# Shaping a minibinder against a winged helix-turn-helix protein

The starting design is a 74-residue, three-helix minibinder, set against a winged helix-turn-helix domain-containing protein from an unclassified Actinocorallia.

Target: MSSPERINRTSRVPPYLQLADVLRERIDALMDGELLPSISRLMAEFNVGRGVVRNALAELERDGLVVVEAGVGAFRRPRPPQAAIPAAPGDTVSTRPPTATERRYYDLPPSVSMLVLRRAGQKEDEAYPGDRTVIRITDSPG

Starting binder: MSDEEEVSRMLARMEALVREIRGEPTEEDRAFFRQLRRQAEVSVEVFGSIEPFRAEFRYIIFRLQRELRRKRRR

In silico complex, binder last:
Amino acid sequence: MSSPERINRTSRVPPYLQLADVLRERIDALMDGELLPSISRLMAEFNVGRGVVRNALAELERDGLVVVEAGVGAFRRPRPPQAAIPAAPGDTVSTRPPTATERRYYDLPPSVSMLVLRRAGQKEDEAYPGDRTVIRITDSPG
Amino acid sequence: MSDEEEVSRMLARMEALVREIRGEPTEEDRAFFRQLRRQAEVSVEVFGSIEPFRAEFRYIIFRLQRELRRKRRR
């Protein structure tokens, strides 16, 4: 059988969608922010034209998997990190609106609140973005 | 490199990027960096690593790098 990374020209699926599917698998293996091969390299590797490569990258960009930046190339879009923050009995969790600074640095969607964790015995609160944070309750941290 | 050194390096990189984008960090910027440092230090103390926060720090750095590239392109 042919390699799954080859474009099948007899398929009813357009070549650019086939290429996008192959690249999705490669993107899973990349680190966040890692570059994909250049357009020229992809053209040569898959024996396809520039338009096919550009359409595949556009498909991946619409899916939120890559960022295409002039002067840089195409790279794996870093996903907003998922964080599991431990808490213990006696800690409290509340919400508040993000500050402008938090909204900017975390790139928060308009409706997202901060989760505010007050650990028992601590004076200062911790704040985490609510769209990407899980508070995990444990009997002991660690 | 220790996780504490890694935290310091990533925060220094964020600060350097902010300087290139919009000049000297504001007090609001500095307060946010202190918040990140405290959270990372608690993570090292409690979990032995900054692993829960490493991806978020990389994401912040990535976004700052994009902002700088856009500024340079106009």

All three binder helices gather around target Tyr105. Helix 2 also reaches target Glu124 and Tyr128, while helix 3 runs along target Pro78 to Pro81. Every structure and binding verdict here is computed, not measured. Mutations are always in the binder, and each mutant is compared with the parent, the best design so far.

## Mutant 1

Problem: What do E28R in helix 2 and R66K and E67T in helix 3 do?

Solution: Predicted binding is weaker. Lys66 no longer sits near the like charge of target Arg77, and binder Arg70 gains a salt bridge to target Glu69, so the contacts leave the decline unexplained.

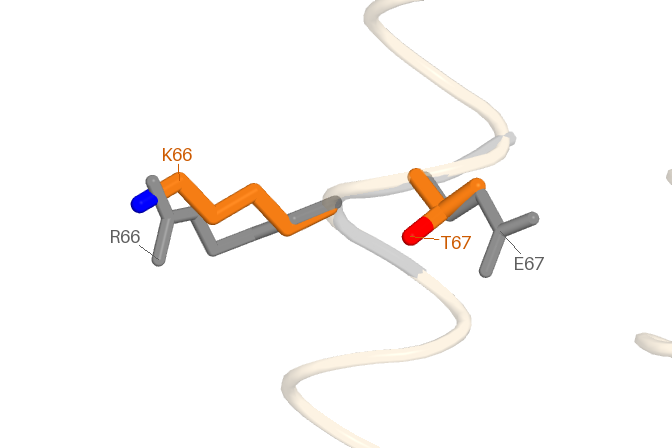
R66K and E67T, with no target residue near enough to draw; close-ups show old side chains gray, new ones orange and target residues blue. Only one of the repeated predictions is pictured each time, with dashes for its possible hydrogen bonds; only those that persist from model to model count as bonds in the text.

## Mutant 2

Problem: How do R22Y, F32Y, I60F and R63Y fare, spread over all three helices?

Solution: The mutant is a far poorer predicted binder, with no reliable placement. All four original residues touch the target's Thr101 to Asp107 stretch. New rings may crowd it, and binder Arg63's charge pairing with target Asp107 is forfeited.

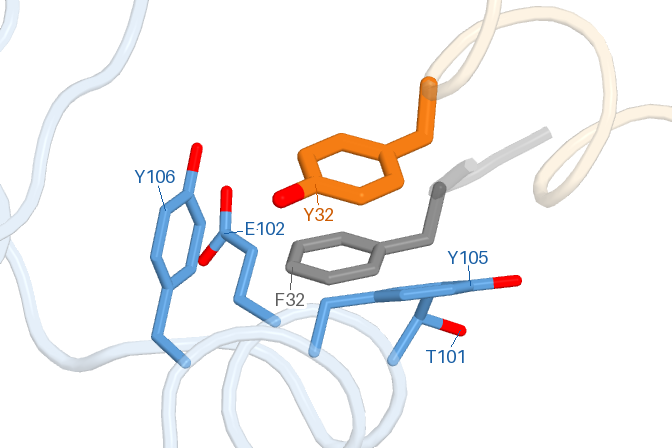
F32Y with target Thr101, Glu102, Tyr105 and Tyr106.

## Mutant 3

Problem: What follows from F33E in helix 2, with A55L and F62Y in helix 3?

Solution: Predicted binding is much weaker. Glu33 gives up phenylalanine's packing against target Tyr105, Tyr62 moves from target Pro78 to Val67 and Phe75, and salt bridges to target Glu124 and Arg132 disappear. Trading a ring for a charge beside that tyrosine plausibly contributes.

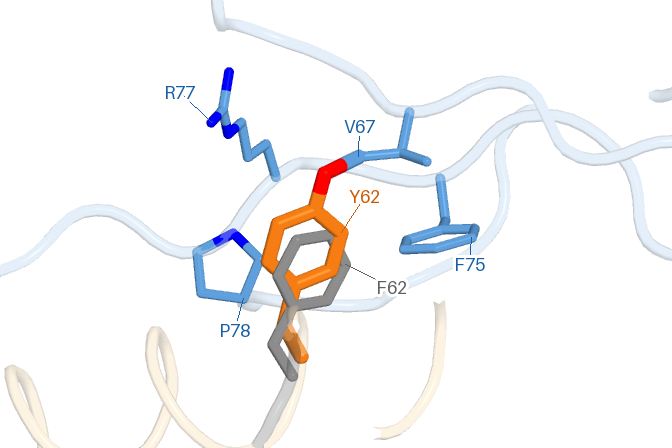
F62Y with target Val67, Phe75, Arg77 and Pro78.

## Mutant 4

Problem: What happens with D29V, F32M and E56V?

Solution: This is expected to be a much weaker binder, and its pose is uncertain. Valine can supply neither binder Asp29's hydrogen bond to target Tyr105 nor binder Glu56's salt bridge to target Arg132. Either loss could matter.

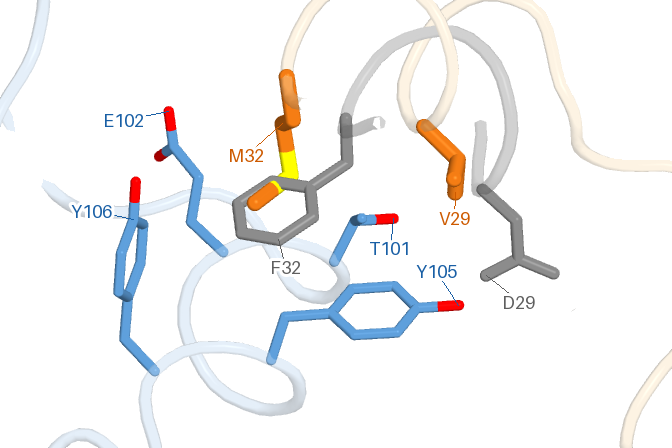
F32M and D29V with target Thr101, Glu102, Tyr105 and Tyr106.

## Mutant 5

Problem: How does the binder take Q39F and E56K, plus P52E and R73W in loops?

Solution: Predicted binding is far weaker, and no dependable pose emerges. Phe39 cannot replace glutamine's hydrogen bond to the backbone of target Ala127, and Lys56 may repel target Arg132.

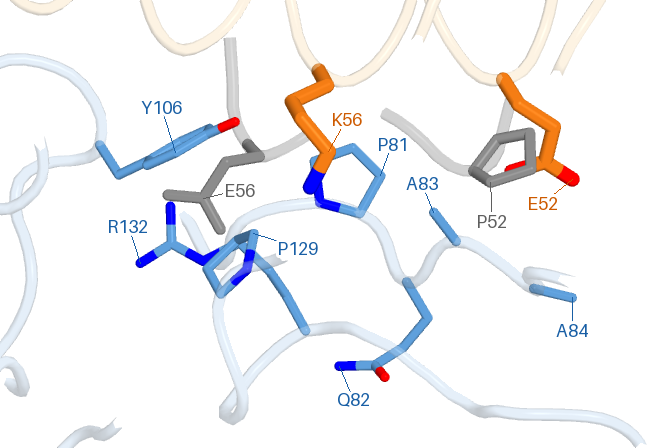
E56K and P52E with target Pro81 to Ala84, Tyr106, Pro129 and Arg132.

## Mutant 6

Problem: What about R22Q in helix 1, with Q35S, V42S and V46Q in helix 2?

Solution: The mutant is a better predicted binder and becomes the parent. Binder Arg22 lay beside target Arg104, positive against positive; neutral Gln22 hydrogen-bonds to it instead. The other three positions make little contact. Relieved repulsion is a reasonable inference, though no mutation is tested alone.

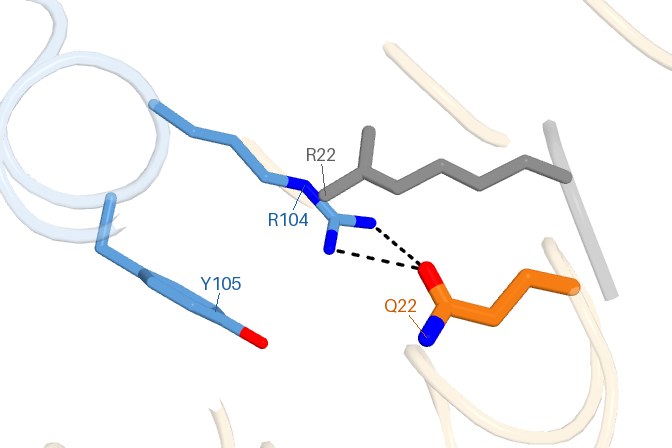
R22Q with target Arg104 and Tyr105.

## Mutant 7

Problem: Where do E28Q, R38A and L64W take this parent?

Solution: They give a poorer predicted binder. Ala38 loses the salt bridge to target Glu124. Trp64 reaches target Arg104 as well as Tyr105, but binder Glu67's bridge to that arginine goes, perhaps displaced by the large ring.

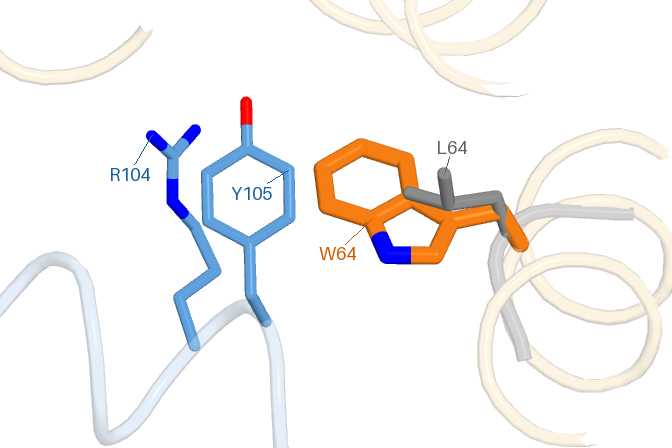
L64W with target Arg104 and Tyr105.

## Mutant 8

Problem: What comes of V18M, R38I, E56K and L64I?

Solution: Predicted binding is much weaker. Met18 and Ile64 still rest on target Tyr105, but Ile38 and Lys56 surrender the salt bridges to target Glu124 and Arg132. Reversing the charge facing that arginine is a likely cost.

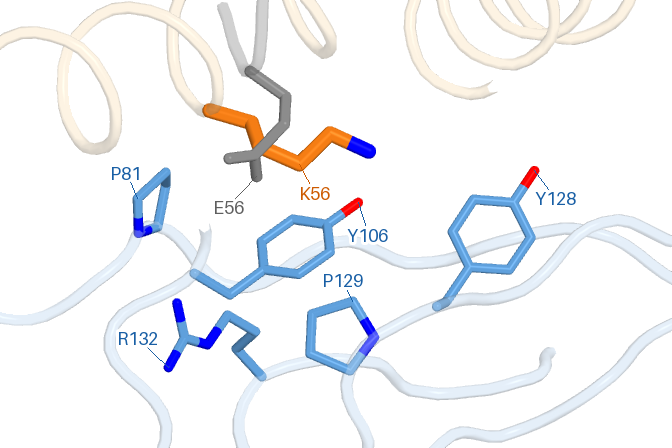
E56K with target Pro81, Tyr106, Tyr128, Pro129 and Arg132.

## Mutant 9

Problem: How do Q22E, L36M and R38V compare with the parent?

Solution: A weaker binder is expected. Glu22 forms a salt bridge with target Arg104 and Met36 leans on target Tyr106, yet Val38 lets go of target Glu124. The short valine may cost more than the new contacts return.

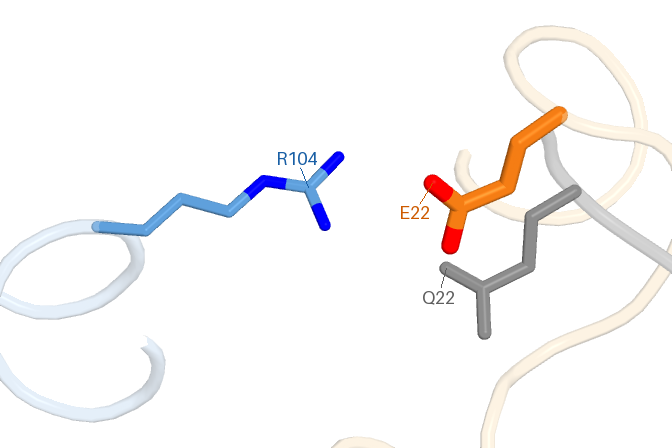
Q22E with target Arg104.

## Mutant 10

Problem: What results from F32Y, F47M, Y59Q and R63E?

Solution: The mutant is a far poorer predicted binder and cannot be placed with confidence. Glu63 would face target Asp107 with a like charge, and Gln59 lacks the ring that covered target Pro80 and Pro81. Tyr32's added hydroxyl may also fit badly.

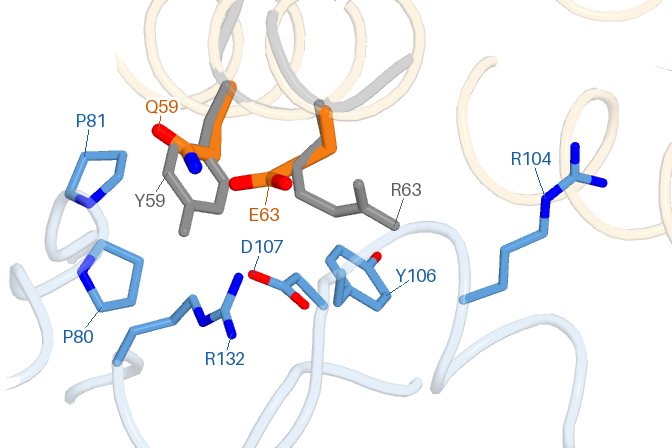
Y59Q and R63E, overlaid on the parent's pose, with target Pro80, Pro81, Arg104, Tyr106, Asp107 and Arg132.

## Mutant 11

Problem: What do E28D and R30L in helix 2 do alongside F53V in a loop?

Solution: Predicted binding is stronger, and this mutant becomes the parent. Asp28 and Leu30 have little or no target contact, and Val53 only grazes target Ile85 and Tyr128, where phenylalanine packed. Meanwhile binder Gln39 gains a hydrogen bond to target Tyr106, and binder Ser42 to target Arg119 and Glu126. Less bulk may let helix 2 settle closer.

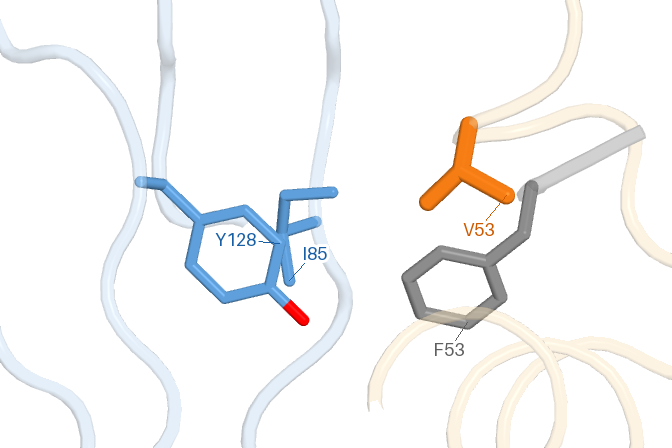
F53V with target Ile85 and Tyr128.

## Mutant 12

Problem: How does this parent respond to D28G, S42V, E56F and R73D?

Solution: It becomes a poorer predicted binder. Phe56 packs broadly around target Tyr106, Tyr128 and Arg132 but cannot form a salt bridge. Val42 drops serine's hydrogen bonds, and Asp73 loses the bridge to target Glu69. Extra packing apparently fails to compensate, and glycine may loosen helix 2.

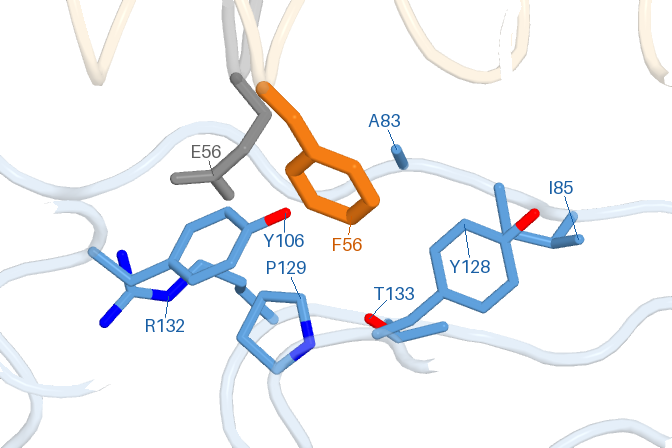
E56F with target Ala83, Ile85, Tyr106, Tyr128, Pro129 and Arg132.

## Mutant 13

Problem: What is the effect of F32M, R63K and R73K?

Solution: Predicted binding is about the same, so the parent stays. Met32 covers the same target residues as phenylalanine, shifting suspicion in mutant 4 toward the valines. Lys63 keeps its hydrogen bond to the backbone of target Arg104. Salt bridges to target Asp107 and Glu69 lapse, so neither seems essential.

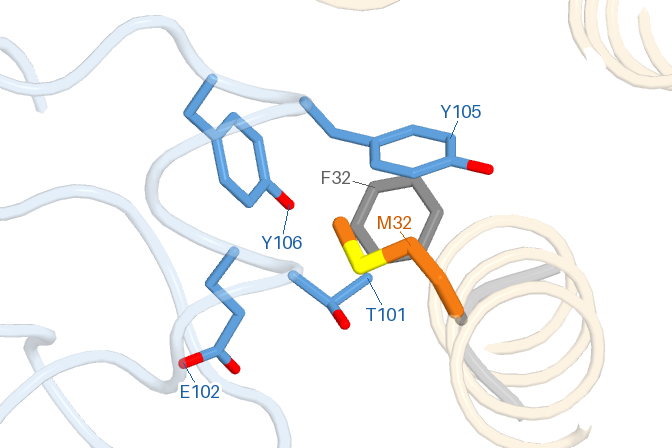
F32M with target Thr101, Glu102, Tyr105 and Tyr106.

## Mutant 14

Problem: What happens with V18L, D28E, F32L and Y59D?

Solution: The mutant is expected to be a far weaker binder. Leu32 no longer reaches target Glu102 or Tyr106. Asp59 leaves target Pro81 and takes over target Arg132 from binder Glu56, while binder Arg63 ends up near target arginines. Thinner packing and rearranged charges probably both hurt.

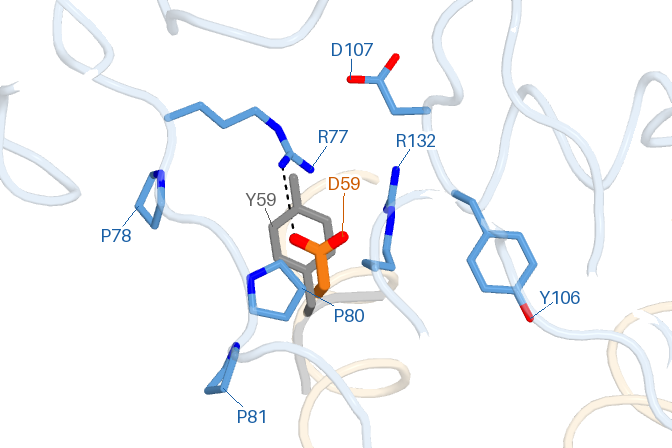
Y59D with target Arg77, Pro78, Pro80, Pro81, Tyr106, Asp107 and Arg132.

## Mutant 15

Problem: How do L36W, R38K and R66V fare?

Solution: Predicted binding is much weaker. Lys38 keeps the salt bridge to target Glu124, Trp36 only brushes target Tyr106, and binder Pro52 leaves target Pro86. Such modest contact changes do not explain so large a drop.

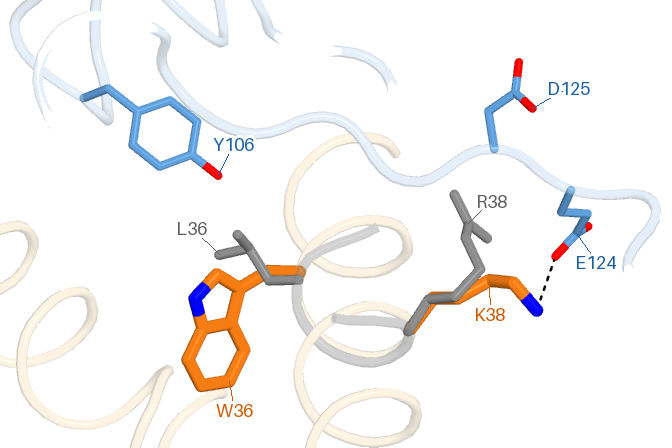
R38K and L36W with target Tyr106, Glu124 and Asp125.

## Mutant 16

Problem: What follows from R38M, S42A and L64S?

Solution: Predicted binding is essentially unchanged, and the parent is kept. Met38 still lies against target Glu124, suggesting that reach can substitute for charge. Ala42 loses its hydrogen bonds and Ser64 most of its contact with target Tyr105, so both interactions look dispensable.

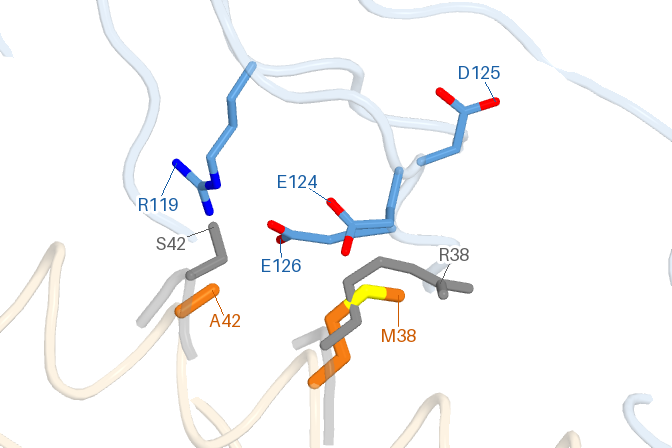
R38M and S42A with target Arg119, Glu124, Asp125 and Glu126.

## Mutant 17

Problem: What do L36Y, Q39Y and Y59F bring?

Solution: This is a much poorer predicted binder, and its pose shifts. Tyr36 packs against target Tyr106, Tyr39 trades hydrogen bonds with target Tyr106 and Ala127 for one with Pro81, and Phe59 moves from the target's prolines to Val67 and Arg77. Two added rings may push helix 2 out of place.

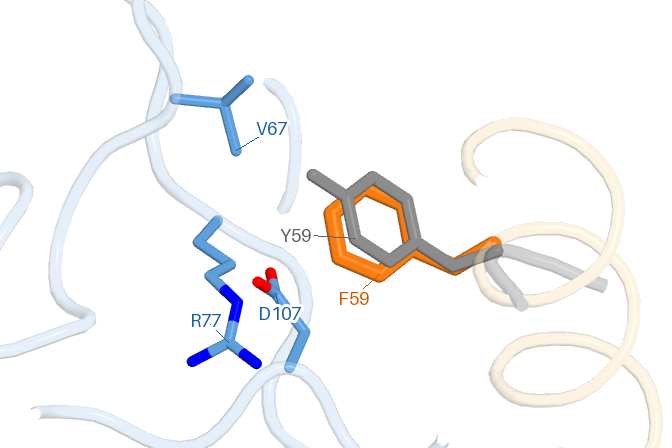
Y59F with target Val67, Arg77 and Asp107.

## What the target wants

The best design is mutant 11, carrying R22Q, E28D, R30L, Q35S, V42S, V46Q and F53V. It has a confidently modelled interface and is expected to be a much stronger binder than the start.

Final binder: MSDEEEVSRMLARMEALVREIQGEPTEDDLAFFRSLRRQAESSVEQFGSIEPVRAEFRYIIFRLQRELRRKRRR

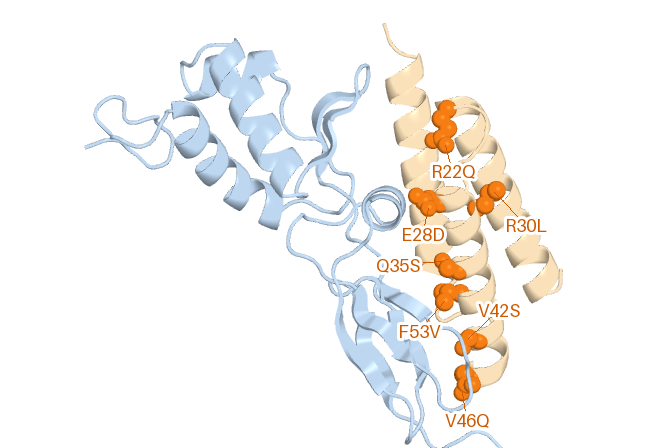
The final complex, with target pale blue, binder pale orange and side chains changed from the start as orange spheres.

The predictions favor nonpolar cover for target Tyr105 and Tyr106, from binder Phe32 (or methionine), Phe33 and Ile60, edged with hydrogen bonds from binder Asp29 and Gln39. They favor binder Tyr59 on the target's prolines, binder Glu56 facing target Arg132, and arginine or lysine at binder position 63 near target Asp107. Neutral glutamine suits binder position 22, arginine or methionine position 38, and valine position 53, while positions 42 and 64 tolerate small side chains.

They disfavor charge reversal at binder positions 56 and 63, tyrosine or leucine at 32, short side chains at 38, and added rings at 36 and 39. Because mutations always come in groups, each preference remains an inference.